Interface edits in a nanobody designed against a DUF3297 protein

The target is a DUF3297 domain-containing protein from Aquabacterium, with the sequence: MSDNHAERPALPDHLAVDPRSPHHDRTVLAHDIGIRFNDKERHDVEEYCISEGWVKVAAGKTVDRKGRPLLIKLKGKVEVFYR

The starting nanobody, numbered sequentially along its chain like the target, is: QVQLVESGGGPVEAGGSLRLSCAASGRTSDILVMAWFRQAPGKEREFLSVLNWASGRTSIADSVKGRFTMSRDPAKITVYLQMNGLKPEDTAVYYCAAIINGLSFDPSDESKYDDWGQGTQVTVSS

In silico complex, binder last:
Amino acid sequence: MSDNHAERPALPDHLAVDPRSPHHDRTVLAHDIGIRFNDKERHDVEEYCISEGWVKVAAGKTVDRKGRPLLIKLKGKVEVFYR
Amino acid sequence: QVQLVESGGGPVEAGGSLRLSCAASGRTSDILVMAWFRQAPGKEREFLSVLNWASGRTSIADSVKGRFTMSRDPAKITVYLQMNGLKPEDTAVYYCAAIINGLSFDPSDESKYDDWGQGTQVTVSS
């Protein structure tokens, strides 16, 4: 029996929701994560990197041919936290 | 993929109460969030409530705050919507939805929900 959710892992420097990304981490993603970009919380983030200072966000409703959202990279200050 | 099945809808008199259920099956270990939406005839789908699966915390839309509450049974992988003080304008199809892949999402953004139930009809008569 696992209680992974009771013991929150350290938030990684780089995290992606895309399961094909090497930065995908289901254990971390199971938690309630907040992201601030340039001091304002964003709710459209698909991937972040703190040390490199960027987030990737969906470009509106645009999707690729496999139904995945097209992403744009925004450079700036990234802060992440557990809620 | 997660399969979601709503139940507990039906006719009810104004001022009455109903409790809706949504049972999840399939790859339920992937669930991050479960939520309730509704769609009245001729209207856009409306966000009602969300539950974060890891924490159990819930949030409810202002339009139904004080009348509707969301809860869960983690053993059954089921969420509930308790609806009190029902009014004719609550008549709608009620939908359960789940997020499997999400990071810092706006719970009212229906485009973020990966899996949806087929809905259960609630009809409130005056």

All structures and effects on binding described here are computational predictions, not measurements.

The first variant is Asn52Phe + Asp106Arg. In the binder, Asn52 of CDR2 only grazes target Asp32, and Asp106 of CDR3 rests against target His43. Predicted affinity rises relative to the starting design, and this variant becomes the parent, the design that receives the next edits. Phe52 packs against target His31 and Asp32, while Arg106 keeps the His43 contact. Binder Leu32 also reaches target Arg26, and binder Ala54 gains a backbone hydrogen bond with target Ala30. The ring plausibly covers more surface than asparagine, but either edit could supply the gain.

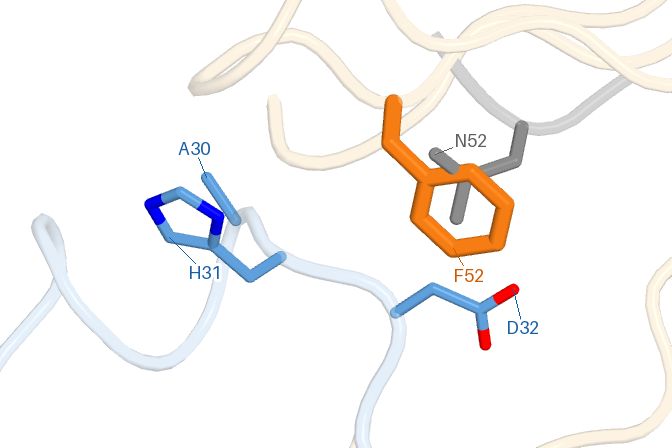
Asn52Phe beside target Ala30, His31 and Asp32, with the old side chain gray, the new one orange and target residues blue. These views use one predicted model apiece and draw its polar contacts as dashes; the description keeps to bonds found in a majority of the models.

Ser104Tyr + Lys112Thr alters two CDR3 residues. Ser104 lies against target Ile35 and hydrogen bonds to the backbone of target Arg42, whereas Lys112 just brushes target His43. The binder's predicted hold is much weaker, and no reliable pose emerges. Tyrosine may be too large for the serine's site, although the two edits cannot be separated.

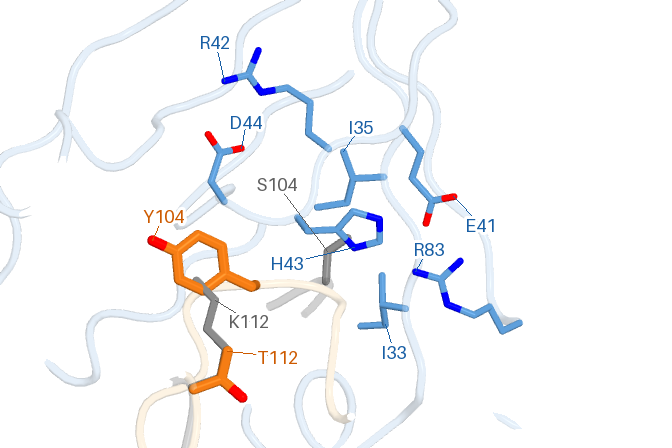
Ser104Tyr + Lys112Thr, superimposed on the parent's pose, near target Ile35, Arg42 and His43.

In CDR1, Ile31Asp + Leu32Glu replaces an isoleucine that skims target Arg26 and a leucine that packs against target Arg26, Leu29 and Ala30. The variant is modelled as a severely compromised binder, with no dependable placement on the target. Acids might seem suitable partners for an arginine, but target Leu29 and Ala30 are nonpolar, and losing hydrophobic cover there probably costs more than the charges return.

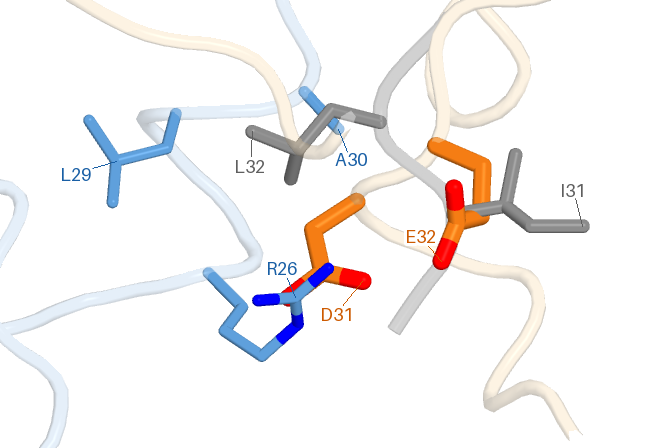
Ile31Asp + Leu32Glu, overlaid on the parent's pose, with target Arg26, Leu29 and Ala30.

Ile31Phe + Ser104Val enlarges the CDR1 residue at the fringe of target Arg26 and replaces the CDR3 serine that contacts target Ile35 and Arg42. With this pair, the predicted hold loosens sharply, and the binding mode becomes uncertain. Valine is hydrophobic like target Ile35, but it branches close to the backbone and may crowd the site. Phenylalanine could also be responsible.

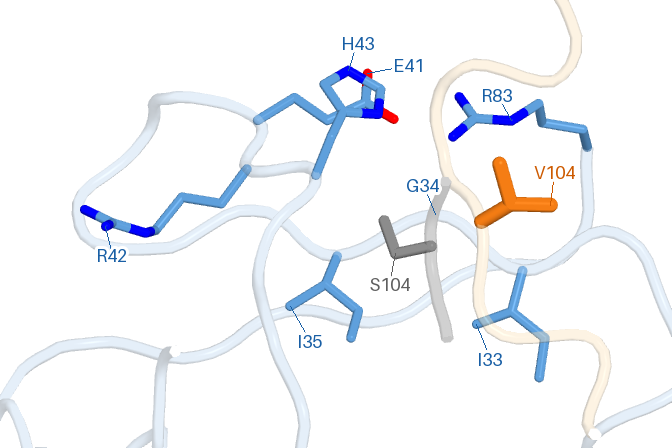
Ser104Val, placed on the parent's pose, near target Ile33, Ile35 and Arg42.

Consider next Gly102Trp, at a CDR3 glycine that makes only glancing contact with target Val17 and Leu29. The edit is predicted to hurt binding badly, leaving no trustworthy pose. Despite the hydrophobic neighbors, there may be no room for a side chain, or the loop may need a backbone shape that glycine adopts most easily.

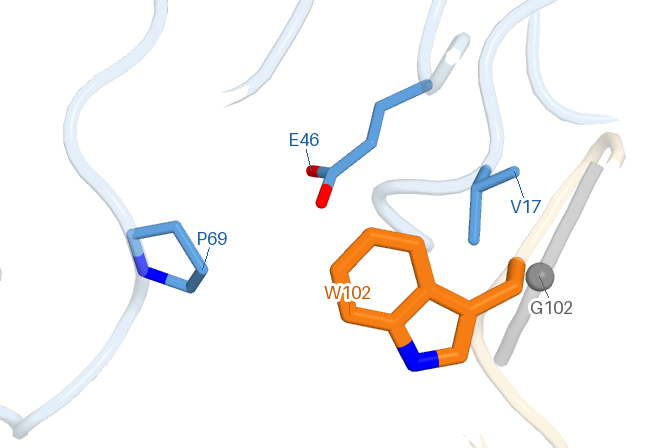
Gly102Trp with target Val17, Glu46 and Pro69.

Lys112Arg keeps the positive charge of a CDR3 residue that hardly reaches target His43. For this variant, computed affinity falls relative to the parent. Arg112 forms a new hydrogen bond to the backbone of target His43, so the contacts do not explain the decline. An added bond is evidently not enough to improve a design.

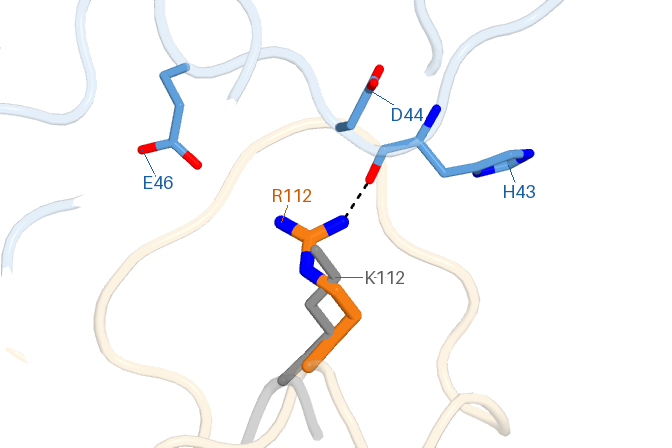
Lys112Arg with target His43, Asp44 and Glu46.

Ser104Arg + Phe105Trp enlarges two adjacent CDR3 residues, the serine against target Ile35 and Arg42 and a phenylalanine in light contact with target His43. The modelled hold is far weaker, and the binder finds no convincing position. Arginine would bring bulk and charge to a partly nonpolar site, though the tryptophan may contribute as well.

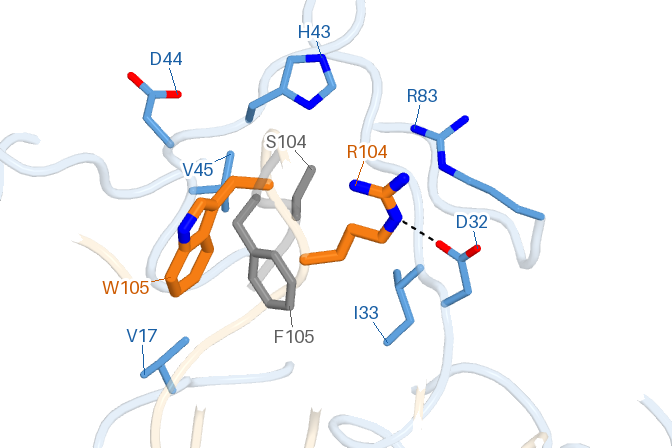
Ser104Arg + Phe105Trp among target Ile33, His43, Asp44 and Val45.

Leu32Arg changes only the CDR1 leucine that covers target Arg26, Leu29 and Ala30. It behaves in the prediction as a greatly impaired binder, without a well-defined pose. Repulsion from target Arg26 is possible, but the variant with glutamate here also fared poorly. The simpler inference is that this patch needs a nonpolar partner.

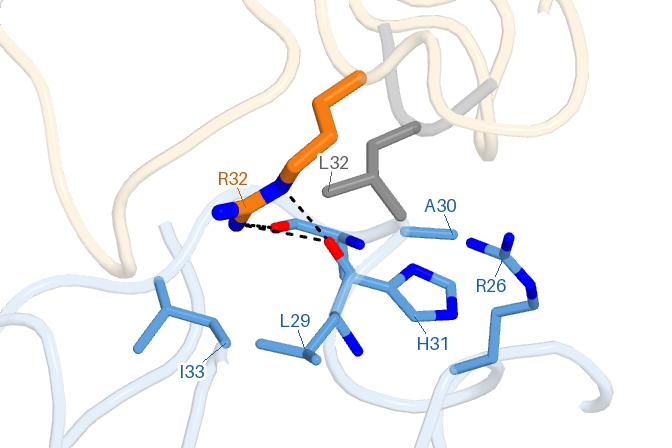
Leu32Arg with target Arg26, Leu29 and Ala30.

Ile31Arg + Phe52Gly puts a charge on the CDR1 residue bordering target Arg26 and removes the CDR2 ring from target His31 and Asp32. The computed hold slackens greatly, and no pose can be assigned with confidence. Lost ring packing and the approach of two positive charges are both plausible causes.

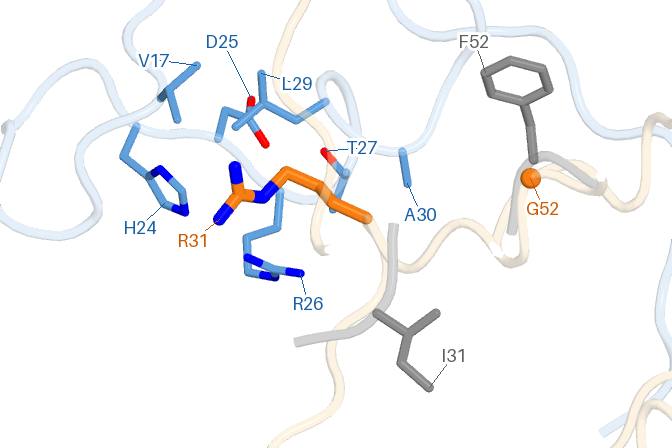
Ile31Arg + Phe52Gly, set on the parent's pose, near target Arg26, Leu29 and Ala30.

The next pair, Asn101Val + Ser104Pro, lies in CDR3, where Asn101 packs against target Val17 and Ser104 meets target Ile35 and Arg42. It is expected to damage binding heavily, and the modelled complex is unreliable. Proline restricts the backbone and lacks an amide hydrogen, which could distort the loop, but the valine's share is unknown.

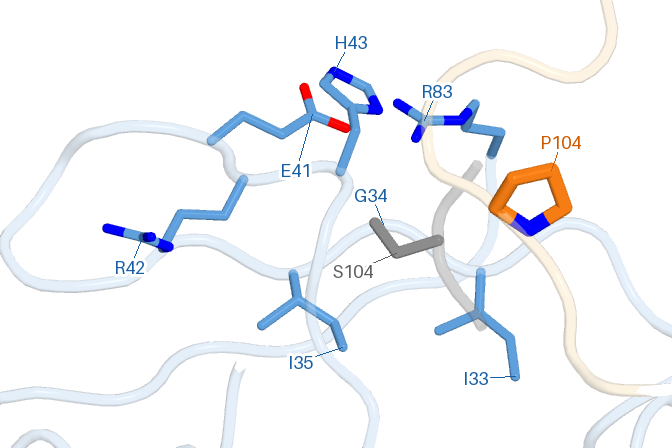
Ser104Pro, superimposed on the parent's pose, near target Ile33, Gly34 and Ile35.

Asp30Glu + Ser55Asp spans two loops. Asp30 of CDR1 packs against target Arg26 and hydrogen bonds to it through its own backbone, while Ser55 of CDR2 grazes target His31. Predicted affinity rises substantially, and the variant becomes the parent. Glu30 keeps both interactions, and Asp55 lies at the edge of target His5, Arg8 and His31. In CDR3, Leu103 gains target Glu47, Asn101 eases away from target Val17, and Ser104 packs against target His43 and trades its backbone partner Arg42 for Asp44. An extra negative charge may suit the arginine and histidines, but these modest changes do not clearly explain so large a gain or assign it to one edit.

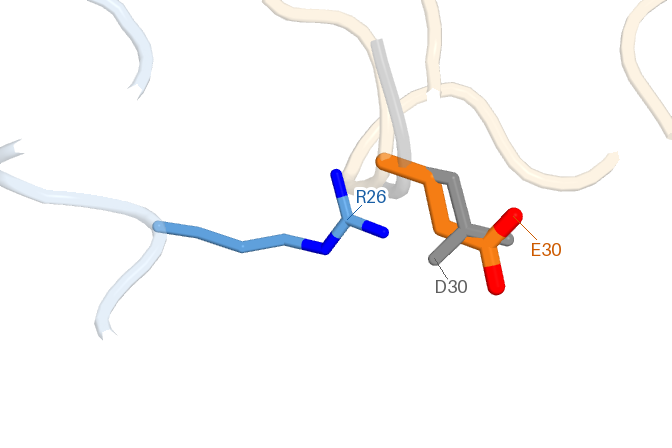
Asp30Glu beside target Arg26.

Phe52Val + Gly102Asn shrinks the CDR2 residue on target His31 and Asp32 and adds a side chain to the CDR3 glycine near target Val17 and Leu29. The predicted hold is much weaker, with no credible pose. Valine offers less surface than the ring, and asparagine may disturb the loop as tryptophan seemed to. Either could suffice.

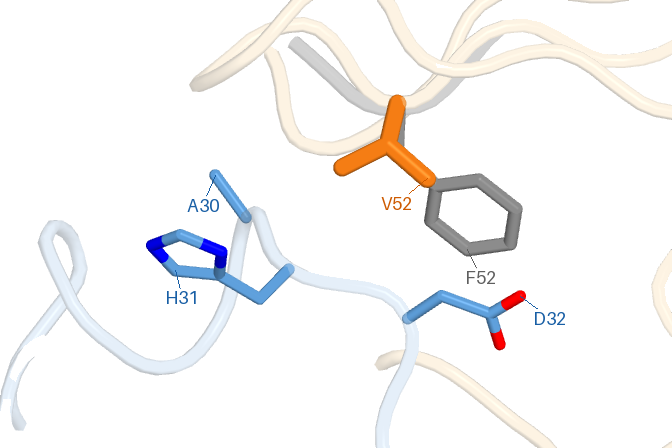
Phe52Val + Gly102Asn is represented by Phe52Val, overlaid on the parent's pose, with target Ala30, His31 and Asp32.

Ser104Gln lengthens a CDR3 serine that now packs against target Ile35 and His43 and hydrogen bonds to the backbone of target Asp44 and Val45. The variant is computed to be a far poorer binder. Gln104 makes none of these interactions and merely skims target Val17, Leu29 and Val45, while binder Leu103 loses target Ile33. The longer side chain apparently cannot fit where serine sits.

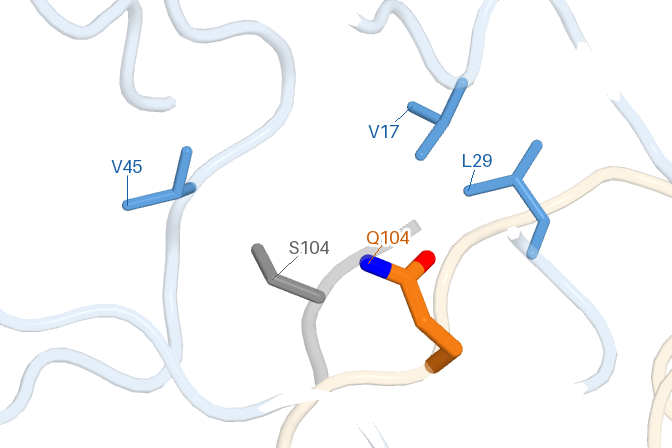
Ser104Gln with target Val17, Leu29 and Val45, the parent binder laid onto the variant's pose.

Phe52Tyr + Asn101His adds a hydroxyl to the CDR2 ring on target His31 and Asp32 and replaces a CDR3 asparagine now only brushing target Val17 and Arg26. With these edits, the modelled hold loosens. Tyr52 retains the packing and adds a hydrogen bond to target Asp32, while His101 grazes target Val17 alone. The contacts offer no clear explanation, and neither edit can be singled out.

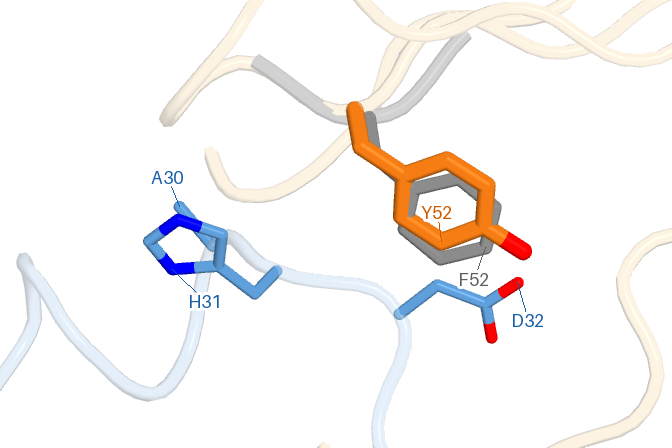
Phe52Tyr with target Ala30, His31 and Asp32.

Gly56Lys + Phe105Ser concerns two residues with little direct contact. Gly56 of CDR2 has no consistent partner, and Phe105 of CDR3 lightly touches target His43. The pair is predicted to harm binding considerably. Lys56 also lacks a partner, and Ser105 still grazes His43. Binder Asp55 gains hydrogen bonds to target His31 and the Asp32 backbone, but Leu103 loses target Leu15 and Glu47, and Ser104 loses its packing on target His43. One or both original residues may therefore support loop shape.

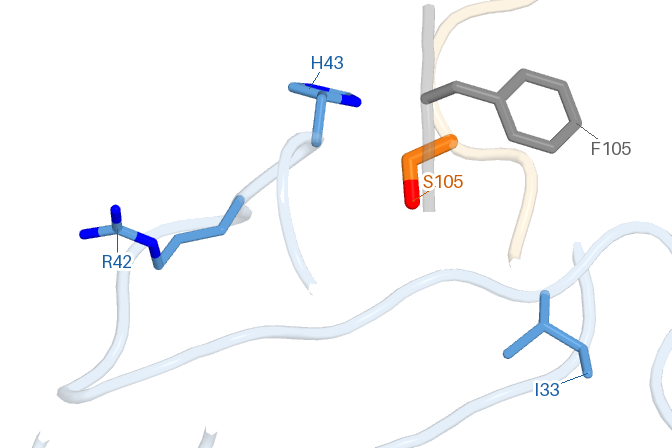
Phe105Ser with target Ile33, Arg42 and His43.

Ile100Trp + Ser104Leu enlarges two CDR3 residues, the isoleucine whose backbone hydrogen bonds to target Arg26 and the serine beside target Ile35 and His43. Computed affinity falls steeply, and the pose shifts. Trp100 preserves the backbone bond, and Leu104 packs against target Val17, Leu29, Ile33, Ile35 and Val45. However, binder Leu103 loses target Leu15, Leu29 and Ile33. The new leucine seems to compete with its neighbor for the same hydrophobic surface, though tryptophan may also drive the shift.

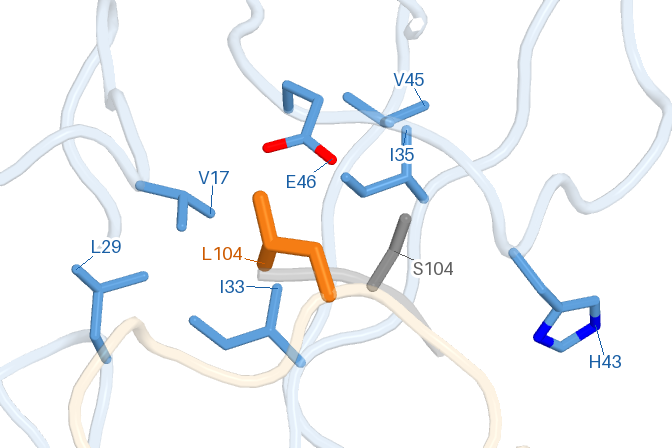
Ser104Leu among target Val17, Leu29, Ile33, Ile35 and Val45.

Ser29Asp + Ser104Tyr pairs an edit in CDR1, where Ser29 skims target Arg26, with another at the CDR3 serine bonded to the backbone of target Asp44 and Val45. The expected hold is far weaker. Asp29 makes no lasting contact, and Tyr104 only brushes target Ile33. Binder Leu103 gains target Val17 but loses Ile33, Ile35 and Glu47. This is consistent with bulk at position 104 unseating the loop, although Asp29 is not tested alone.

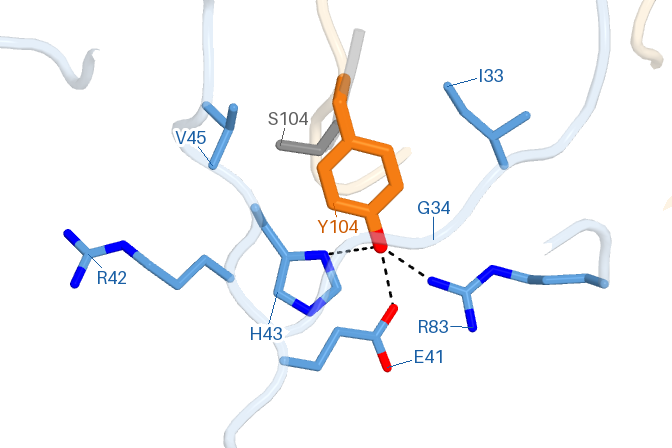
Ser104Tyr near target Ile33, Gly34, His43 and Val45.

Ser104Ala removes the hydroxyl that bonds to the backbone of target Asp44 and Val45, at the CDR3 position lying against target Ile35 and His43. The variant is modelled as an improved binder and becomes the parent. Ala104 packs against target Ile33, Gly34 and Ile35, and its backbone hydrogen bonds to target His43. Binder Phe52 gains target Ala30, while Leu103 gives up target Leu15, Glu46 and Glu47. A methyl group probably fits this tight, nonpolar site well enough to outweigh the lost hydroxyl bonds. Limited space would also account for the poor showing of every larger residue tried here.

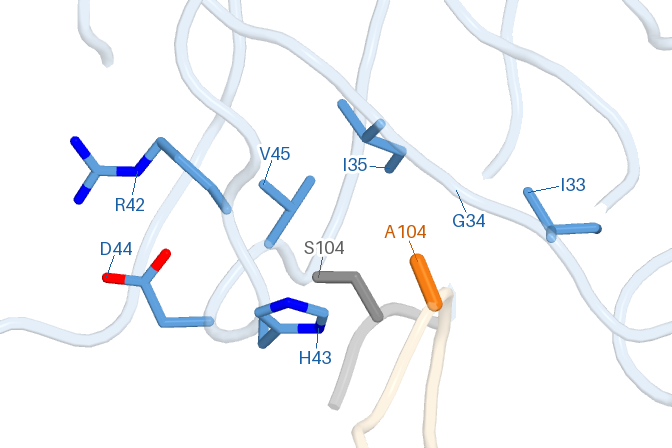
Ser104Ala with target Ile33, Gly34, Ile35 and His43.

Phe52Asn + Arg106Asp restores two starting residues, replacing the CDR2 ring on target Ala30, His31 and Asp32 and the CDR3 arginine on target His43. The predicted hold loosens greatly. Asn52 contacts only target Asp32, Asp106 still rests on His43, and binder Glu30 loses its packing against target Arg26. The original pair of edits thus still matters in the altered background. The contacts point toward the ring, but the charge reversal at position 106 is never isolated.

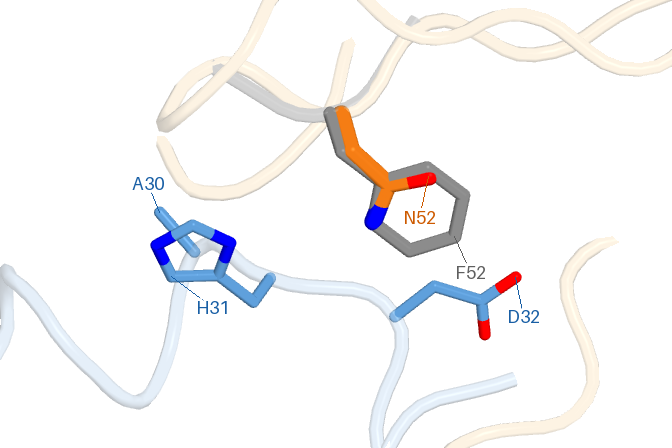
Phe52Asn with target Ala30, His31 and Asp32.

The best design overall carries Asp30Glu + Asn52Phe + Ser55Asp + Ser104Ala + Asp106Arg. It has a confidently modelled interface and is predicted to bind far better than the starting nanobody. Its sequence is: QVQLVESGGGPVEAGGSLRLSCAASGRTSEILVMAWFRQAPGKEREFLSVLFWADGRTSIADSVKGRFTMSRDPAKITVYLQMNGLKPEDTAVYYCAAIINGLAFRPSDESKYDDWGQGTQVTVSS

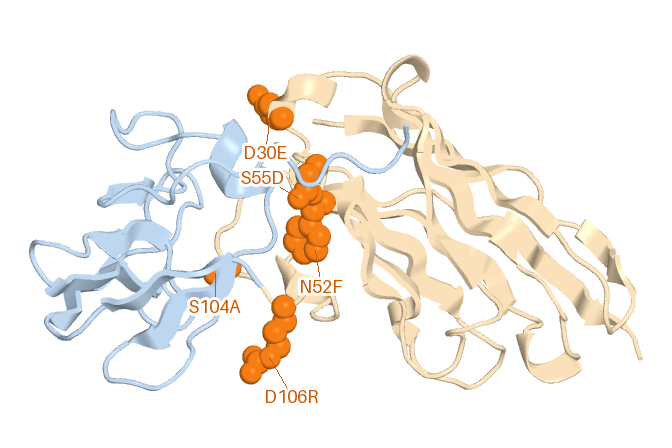
The final complex, with the target pale blue, the binder pale orange and side chains that differ from the start as orange spheres.

Against this target, the predictions favor a CDR3 that seats Leu103 on the hydrophobic surface formed by target Val17, Leu29, Ile35, Val45 and Tyr48. Leu103 itself is never edited, but its contacts erode in several poorer variants. Beside it, the binder does best with glycine at 102 and a very small residue at 104, preferably alanine against target Ile33, Gly34 and Ile35. Arg106 and the backbone of Ala104 engage target His43.

Around target Arg26, Leu29 and Ala30, the favored binder keeps a nonpolar Leu32, with Glu30 packed on the arginine and the backbones of Glu30 and Ile100 bonded to it. In CDR2, the backbones of Trp53 and Ala54 bond to target Ala30, and Phe52 covers target Ala30, His31 and Asp32. Binder Asp55 hydrogen bonds to target His31, and binder Arg57 forms a salt bridge with target Asp32. Support for Phe52 with Arg106, and for Glu30 with Asp55, applies to each pair jointly.

The predictions disfavor bulk at binder positions 102 and 104, charge at 32 and, less certainly, loss of the ring at 52. They also caution against treating lightly contacting residues as free to change, or accepting an edit merely because it adds a hydrogen bond.